Designing a minibinder against a Bacillaceae NUDIX protein

How can one small protein cover oily side chains while also satisfying the charges and hydrogen-bonding groups around them? That is the problem posed by this site on a NUDIX domain-containing protein from Bacillaceae, and our candidate is a minibinder of 67 residues.

The target sequence is: MDKWRGAAAICISEKNELLMVLQGKPGEKKTWTVPSGGVFEGESLEQCCMRETFEETGYLVHVTERLQTKRGRIGKTDIHVEYFSCIVTGGRMHIQDPDHLIHEIRWVSQKELNEWPLSFPEDQTFLNQMLTKKKEGVDRT

The starting binder is: MDFPNLDLSDAELDLMEEVLSGKSSLEDVARRMGITAEELERMVIIFRVFFKGFDRSPSFRDFLKRR

Co-folded model of the target and the binder:
């Protein structure tokens, strides 16, 4: 089997902030990304999205829609990542990280998104579009 | 949206396992792969995010075969 599948969660608050985590092993560069991870055997991509978000942030989320597929290749393995729109339905912000990979959990403003180092710089345009689109859908004054 | 393709041989994937597990330094592995330390650092970040728990598998191939 030459395929790896994963899910990433796009959670945007009423304040137009994106749920992100700061990741890296001790002594390594730390970078920001949305909650994400690989699917387990017998798991749907939506279940993966919700599970990874809970594991990384402590938030319980509900998947509302599929947004976009990111595709690539590492060695001989095809990479598929599905980005899902999610809403927080419960839980609380909590770092639980037996691998010491997650250092911070934040609701990140669009300004901060554009200033902070991203794990996937190629996502920046997409994430900005999501935050701009949400902002335009809410009355501005 | 395009993911950067990482055209890695099986031998280079073994080197990724060495650096991710801490068996070899980033500088040593970058030299052996013929890339800069900065380039390898970015690949390490990608592997940490996508392949959580890989450093607890016997090999990258063992990690992948569960998918």
């Amino acid at each position: 089997m030459d395929k790896w599948r994963g899910a990433a969660a796009i959670c945007i608050s009423e304040k137009n902030e994106l749920l992100m985590v700061l990741q890296g092993k001790p002594g390594e560069k730390k970078t920001w990304t949305v909650p994400s991870g690989g699917v387990f055997e017998g798991e749907s991509l939506e279940q993966c999205c919700m599970r990874e978000t809970f594991e990384e942030t402590g938030y319980l989320v509900h998947v509302t829609e599929r947004l976009q597929t990111k595709r690539g290749r590492i060695g001989k393995t095809d990479i598929h990542v599905e980005y899902f729109s999610c809403i927080v339905t419960g839980g609380r912000m909590h770092i639980q990280d037996p691998d010491h990979l997650i250092h911070e959990i934040r609701w990140v403003s669009q300004k901060e998104l554009n200033e902070w180092p991203l794990s996937f710089p190629e996502d920046q345009t997409f994430l900005n579009q999501m935050l701009t689109k949400k902002k335009e859908g809410v009355d501005r004054t | 949206m395009d993911f950067p393709n990482l055209d890695l041989s099986d031998a280079e994937l073994d080197l990724m396992e060495e650096v991710l597990s801490g068996k070899s330094s980033l500088e040593d592995v970058a030299r052996r792969m013929g890339i800069t330390a900065e380039e390898l650092e970015r690949m390490v970040i990608i592997f940490r995010v996508f392949f959580k728990g890989f450093d607890r598998s016997p090999s990258f191939r063992d990690f992948l075969k569960r998918r």

The target offers nonpolar surface at Trp4, Ile74 and Phe120, positive charge at Lys25, and negative charge at Glu28, Glu56 and Asp99. The binder meets it mainly with its N-terminal loop, its third helix and the loop after that helix. Every structure and outcome here is a computed prediction, with no laboratory measurement behind it. Each design is made from, and compared with, the best one so far, called the incumbent.

What happens with L8N, in the binder's N-terminal loop? The modelled interface deteriorates. Leucine only grazes target Ile74 and Gly75, and the polar asparagine does the same. Nearby, binder Phe3 trades its contact with target Phe120 for one with Ile79. The effect may be indirect, since the contacts at position 8 do not explain it.

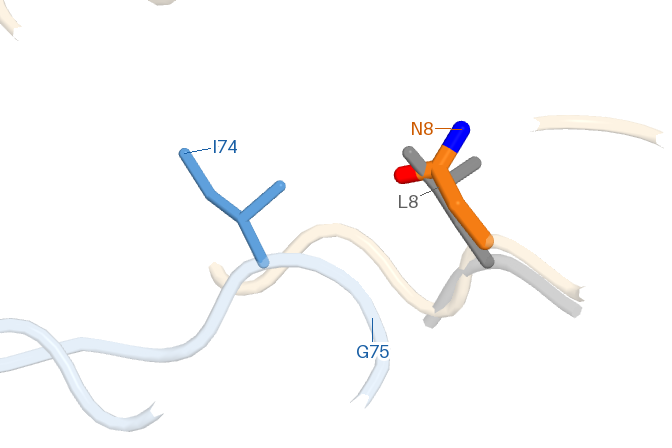
L8N is shown with the old side chain in gray, the new one in orange, and target Ile74 and Gly75 in blue. Dashes in these pictures mark polar contacts in a single prediction; the text follows the consensus of the predictions, so the two can differ.

How does L40M+V49N, in the third helix, fare? It comes out about level, and the starting design stays. Binder position 40 has no steady contact with either side chain. At position 49, asparagine keeps valine's contact with target Phe120 and adds a hydrogen bond to Gln23, while binder Ile46 loses touch with that phenylalanine. An extra hydrogen bond need not bring a net gain.

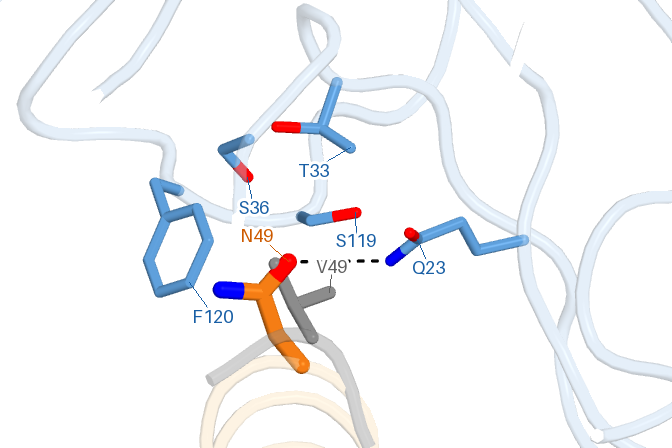
V49N appears among target Gln23, Ser119 and Phe120.

What should we expect of F47L+F50W+K52I+R67E? The set is expected to hurt. Binder Trp50 reaches more of the target, and Leu47 still meets target Ile74. However, isoleucine at 52 rests on target Leu101 and cannot reproduce lysine's salt bridge to Glu56 or its hydrogen bond to the Ser36 backbone. R67E gives up target Phe40 and puts a negative charge near target Asp2. Either change could outweigh the added packing.

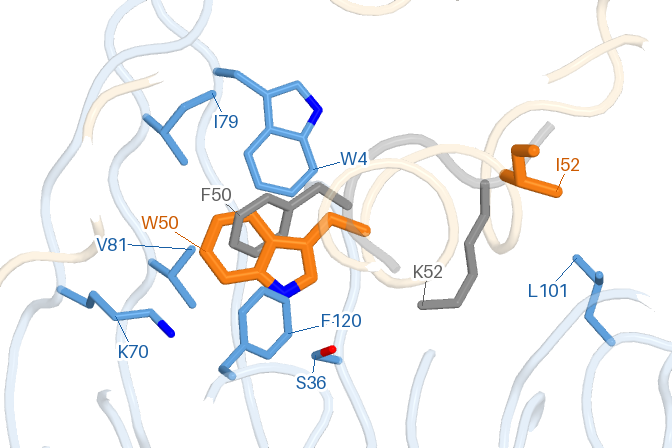
F50W and K52I are drawn with target Trp4, Ser36, Leu101 and Phe120.

What does L64F do in the fourth helix? The modelled interface is essentially unchanged, and the mutation is not kept. Leucine lies against target Thr77, whereas phenylalanine finds no steady partner. Binder Asn5 gains contact with target Arg73, so the loss may be offset or simply unimportant.

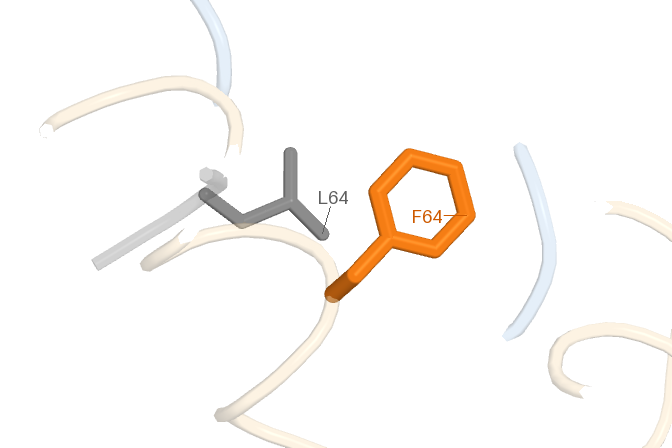
L64F is shown with the old binder laid onto the new pose and no target residue near enough to draw.

Where does M1W+V49H+K52L+R56Q lead? Here the modelled interface deteriorates. Binder Trp1 adds hydrogen bonds to target Asp123 and the Glu122 backbone, and binder His49 adds one to target Gln23. But neutral residues at 52 and 56 forfeit the salt bridges to target Glu56 and Asp99. Lost charge pairing is a plausible cause, though the four mutations cannot be judged separately.

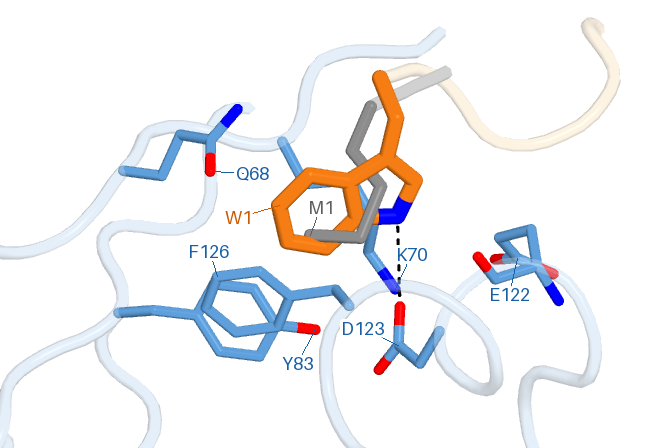
M1W sits among target Gln68, Tyr83, Glu122, Asp123 and Phe126.

And L6A+D10G? This pair is expected to hurt. Binder Ala6 retains the backbone hydrogen bonds to target Arg73 and Gly75, but lacks leucine's packing against Ile74, which binder Phe3 also leaves. Binder Asp10 was only brushing target Lys76, though glycine in its place may loosen the first helix. Backbone pairing seems to benefit from side-chain packing beside it.

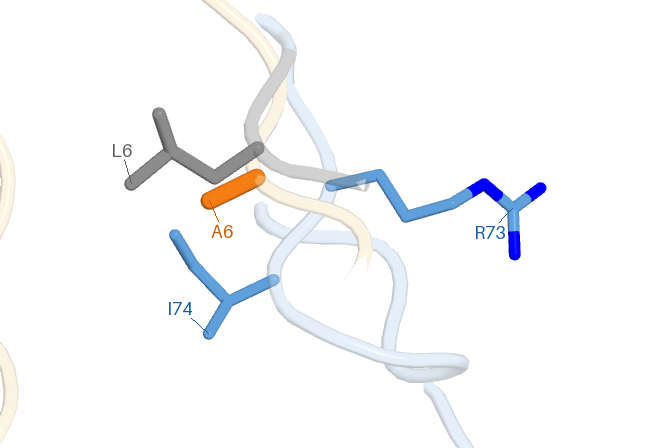
L6A lies beside target Arg73 and Ile74.

What follows from D2E+I46Q+F47Y+F51Y? The modelled interface deteriorates sharply. The binder can no longer be placed reliably, so only the old contacts are informative: its Ile46 met target Phe120, its Phe47 met target Ile74, and its Phe51 met target Trp4, Ile74 and Ile79. All three positions gain polar groups, which are probably costly to bury against such nonpolar partners.

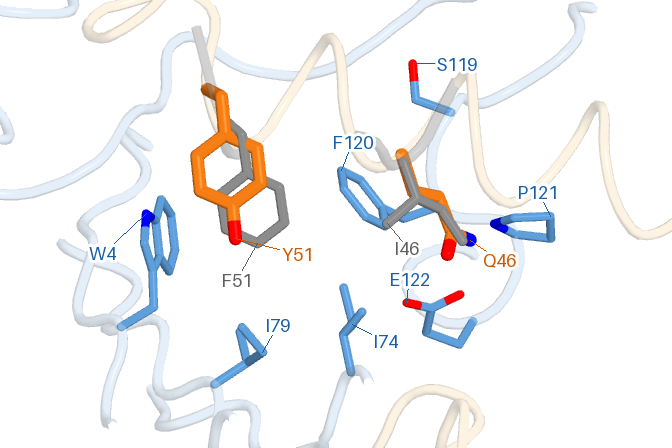
I46Q and F51Y are shown with target Trp4, Ile74, Ile79 and Phe120.

How about N5D+R48W+F51W+K52R? These mutations are expected to hurt badly, and the pose shifts. R48W removes the salt bridge to target Glu28, and binder Trp51 leaves the nonpolar patch that phenylalanine covered. Binder Arg52, although still positive, lies against target Leu101 and Ile102 instead of bonding to Glu56 and Ser36. Conserving a charge does not guarantee conserving its partner, especially when neighbouring residues grow.

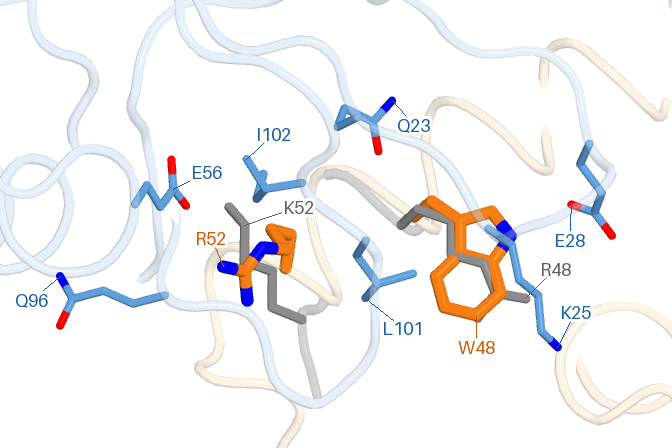
K52R and R48W appear with target Lys25, Glu28, Glu56, Leu101 and Ile102.

What comes of L26Q+F50V? The modelled interface improves, and this design becomes the incumbent. Binder Gln26, in the second helix, only skims target Glu28. Binder Val50 gives up target Val81 but keeps Trp4 and Phe120. Meanwhile binder Ile45 reaches target Lys29, and binder Lys52 gains a hydrogen bond to target Ser36. The smaller side chain may let the helix settle better, although neither mutation is tested alone.

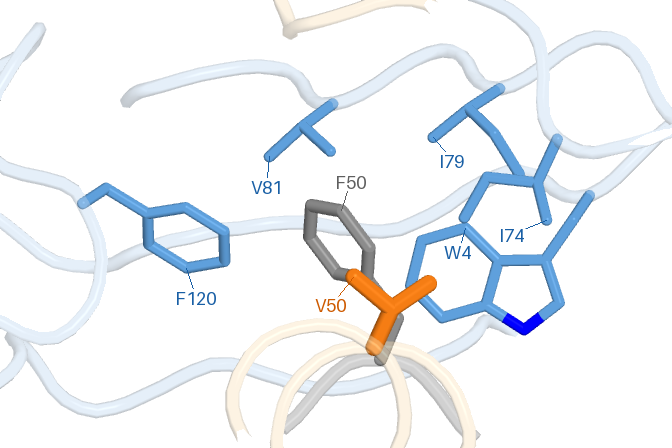
F50V is surrounded by target Trp4, Ile74, Ile79, Val81 and Phe120.

Which way does L6M+D10E move things? The modelled interface holds about steady, so the incumbent stays. Methionine, another long nonpolar residue, preserves the packing on target Ile74 along with the backbone bonds. Glutamate at 10 loses the salt bridge that aspartate makes to target Lys76 in the incumbent, with no evident net cost.

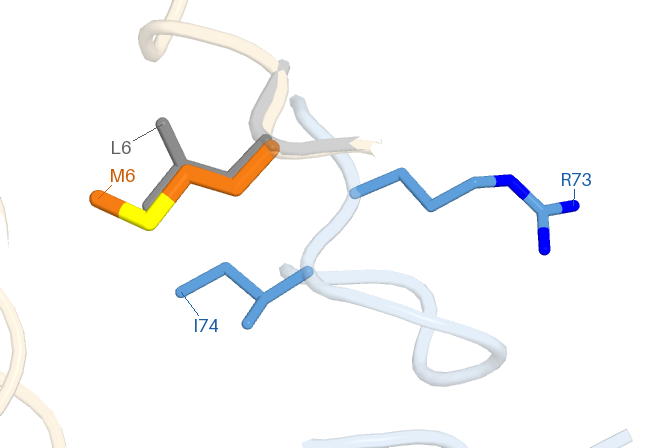
L6M is drawn next to target Arg73 and Ile74.

What does V49N do by itself? It is expected to make little difference and is set aside. The amide hydrogen-bonds to target Gln23 and Ser119 while still touching Phe120, but binder Lys52 loses a hydrogen bond to target Ser36. Polar groups must shed water to enter an interface, so the new bonds may merely repay these costs.

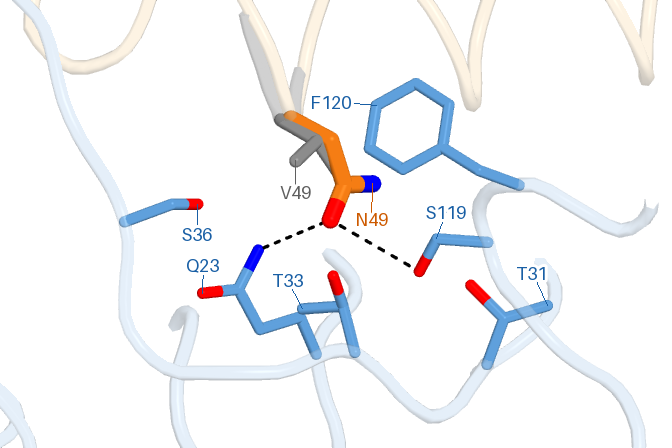
V49N is shown near target Gln23, Ser36, Ser119 and Phe120.

How does L6P+R42M compare? The modelled interface deteriorates. Proline has no backbone NH to donate, and binder position 6 loses its hydrogen bond to target Arg73 as well as its packing on Ile74. In the incumbent, binder Arg42 pairs with target Glu122, touches Pro121 and bonds to the Ser119 backbone, whereas methionine does none of this. Both mutations are reasonable suspects.

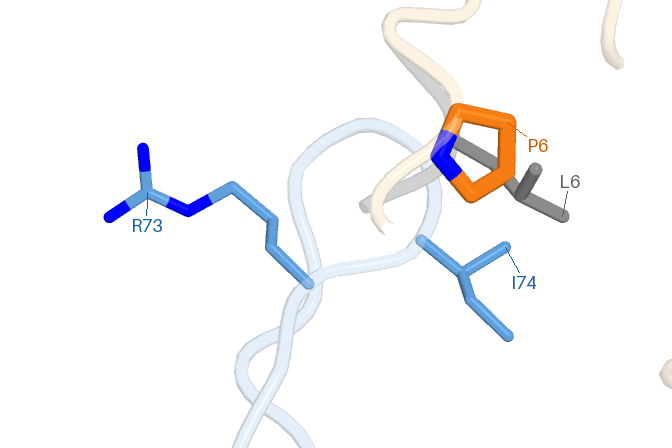
L6P appears alongside target Arg73 and Ile74.

What is the effect of D10T+V49H? Together they are expected to hurt. Binder His49 hydrogen-bonds to target Gln23 and Ser36, but binder Arg42 and Arg48 lose their packing on target Pro121 and Leu101, respectively. D10T also removes the salt bridge to target Lys76. The design with D10E tolerated that loss, so crowding by the histidine ring is a possible explanation.

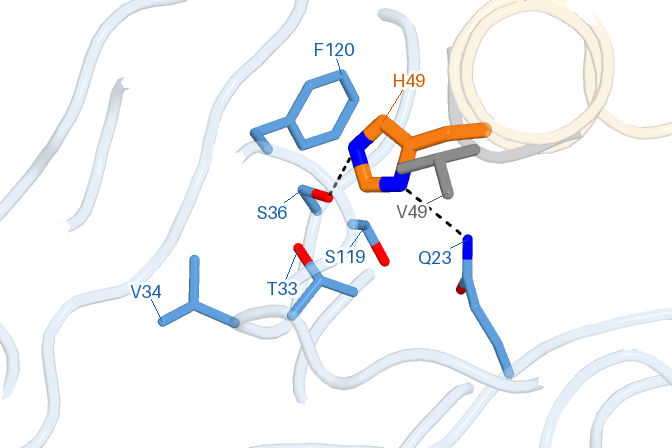
V49H is drawn among target Gln23, Thr33, Ser36 and Phe120.

What about D2Y+F47L+V49N+D55E? The combination is expected to help, and all four mutations pass into the new incumbent. Their own contacts hardly explain why. Binder Tyr2 remains peripheral, while positions 47, 49 and 55 keep their respective target partners, Ile74, Phe120 and Lys25. The clearest change is at binder Met1, which gains backbone hydrogen bonds to target Thr69 and Arg71 while leaving Asp123. Better pairing along that strand may contribute.

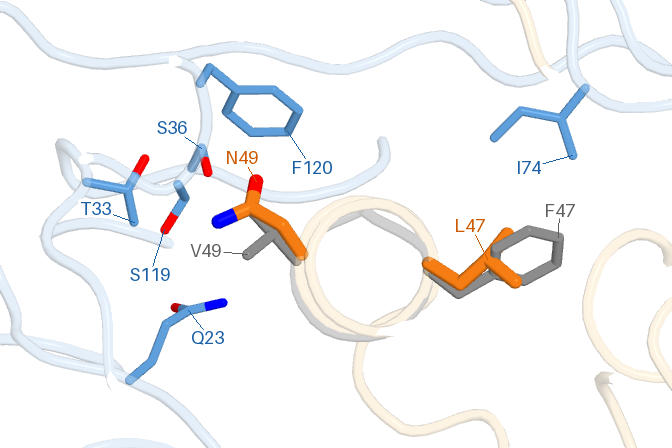
V49N and F47L are shown with target Gln23, Ile74, Ser119 and Phe120.

How does N5D+L47M+N49F+V50I turn out? The modelled interface deteriorates. Binder Phe49 spreads onto target Trp4, Ser36 and Val81, and binder Ile50 adds target Ile79. Yet the binder's Ile45 and Arg48 lose target Lys29 and Leu101, and its Asp10 loses the salt bridge to target Lys76. Extra bulk at 49 and 50 may displace the rest of the helix.

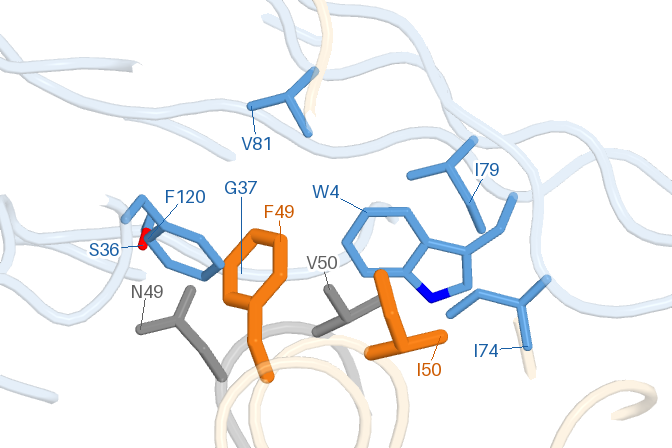
N49F and V50I appear with target Trp4, Ser36, Ile79, Val81 and Phe120.

What happens under M1F+E41Y+F63G+L64E? This set is expected to hurt severely. Binder Phe1 keeps methionine's contacts, and Tyr41 still meets target Lys29, so suspicion falls on the fourth helix. There the incumbent's Leu64 rests against target Asp2, Trp4 and Thr77, a setting poorly suited to glutamate, which scarcely reaches the tryptophan. Glycine at 63 may also weaken the helix, and binder Arg67 loses target Phe40.

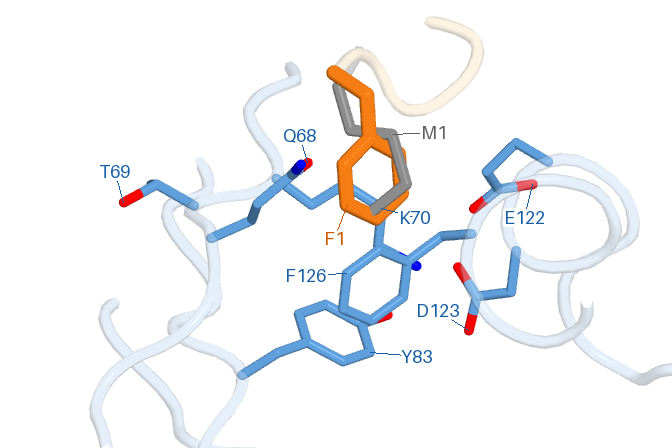
M1F is shown among target Gln68, Lys70, Tyr83 and Phe126.

What does E41D change? The modelled interface improves, and the mutation is kept. Shorter by one methylene, aspartate gives up glutamate's contact with target Lys29 and has no steady partner. Elsewhere, binder Met1, Pro4 and Val44 gain packing on target Asp123, Phe120 and Glu28, respectively, while the N-terminal backbone bonds to target Thr69 and Arg71 disappear. The credit belongs to this single mutation, but its effect appears indirect.

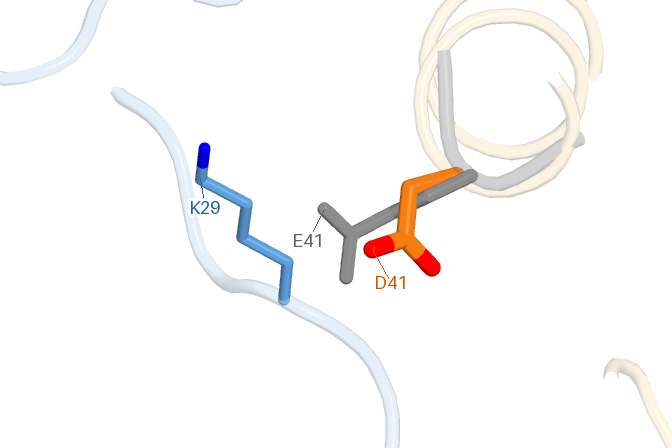
E41D is drawn with target Lys29.

That design is the best overall, with a modelled interface greatly improved over the start. It carries D2Y+L26Q+E41D+F47L+V49N+F50V+D55E.

Its sequence is: MYFPNLDLSDAELDLMEEVLSGKSSQEDVARRMGITAEELDRMVIILRNVFKGFERSPSFRDFLKRR

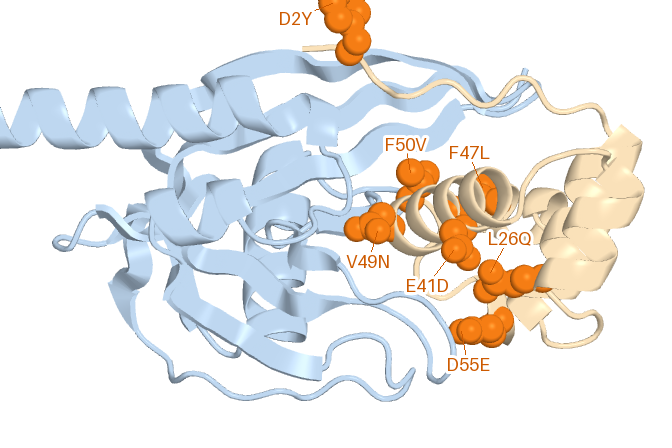
The whole final complex shows the target in pale blue, the binder in pale orange, and side chains that differ from the start as orange spheres.

What, then, does this target want? Along its strand from Gln68 to Ile74, the predictions favor a binder loop with nonpolar side chains at 1 and 3, and leucine or methionine at 6 to combine packing with backbone hydrogen bonds. Over target Trp4 and Ile74, they favor the binder's moderately sized Leu47 and Val50 beside Phe51. Binder position 49, against target Phe120, accepts a compact valine or asparagine.

Around this core, the predictions favor matched charges: binder Arg42 with target Glu122, binder Arg48 with target Glu28, binder Lys52 with target Glu56, binder Arg56 with target Asp99, and an acidic residue at 55 with target Lys25. They also favor aspartate over glutamate at binder position 41.

The warnings are less certain, because most come from combined mutations. In the binder, the predictions argue against replacing Lys52 or Phe51, putting asparagine at 8, alanine or proline at 6, a ring at 49 or glycine in a helix, and adding polar groups at 46, 47 or 64. They favor side chains that fit the nonpolar patch while leaving the surrounding salt bridges within reach.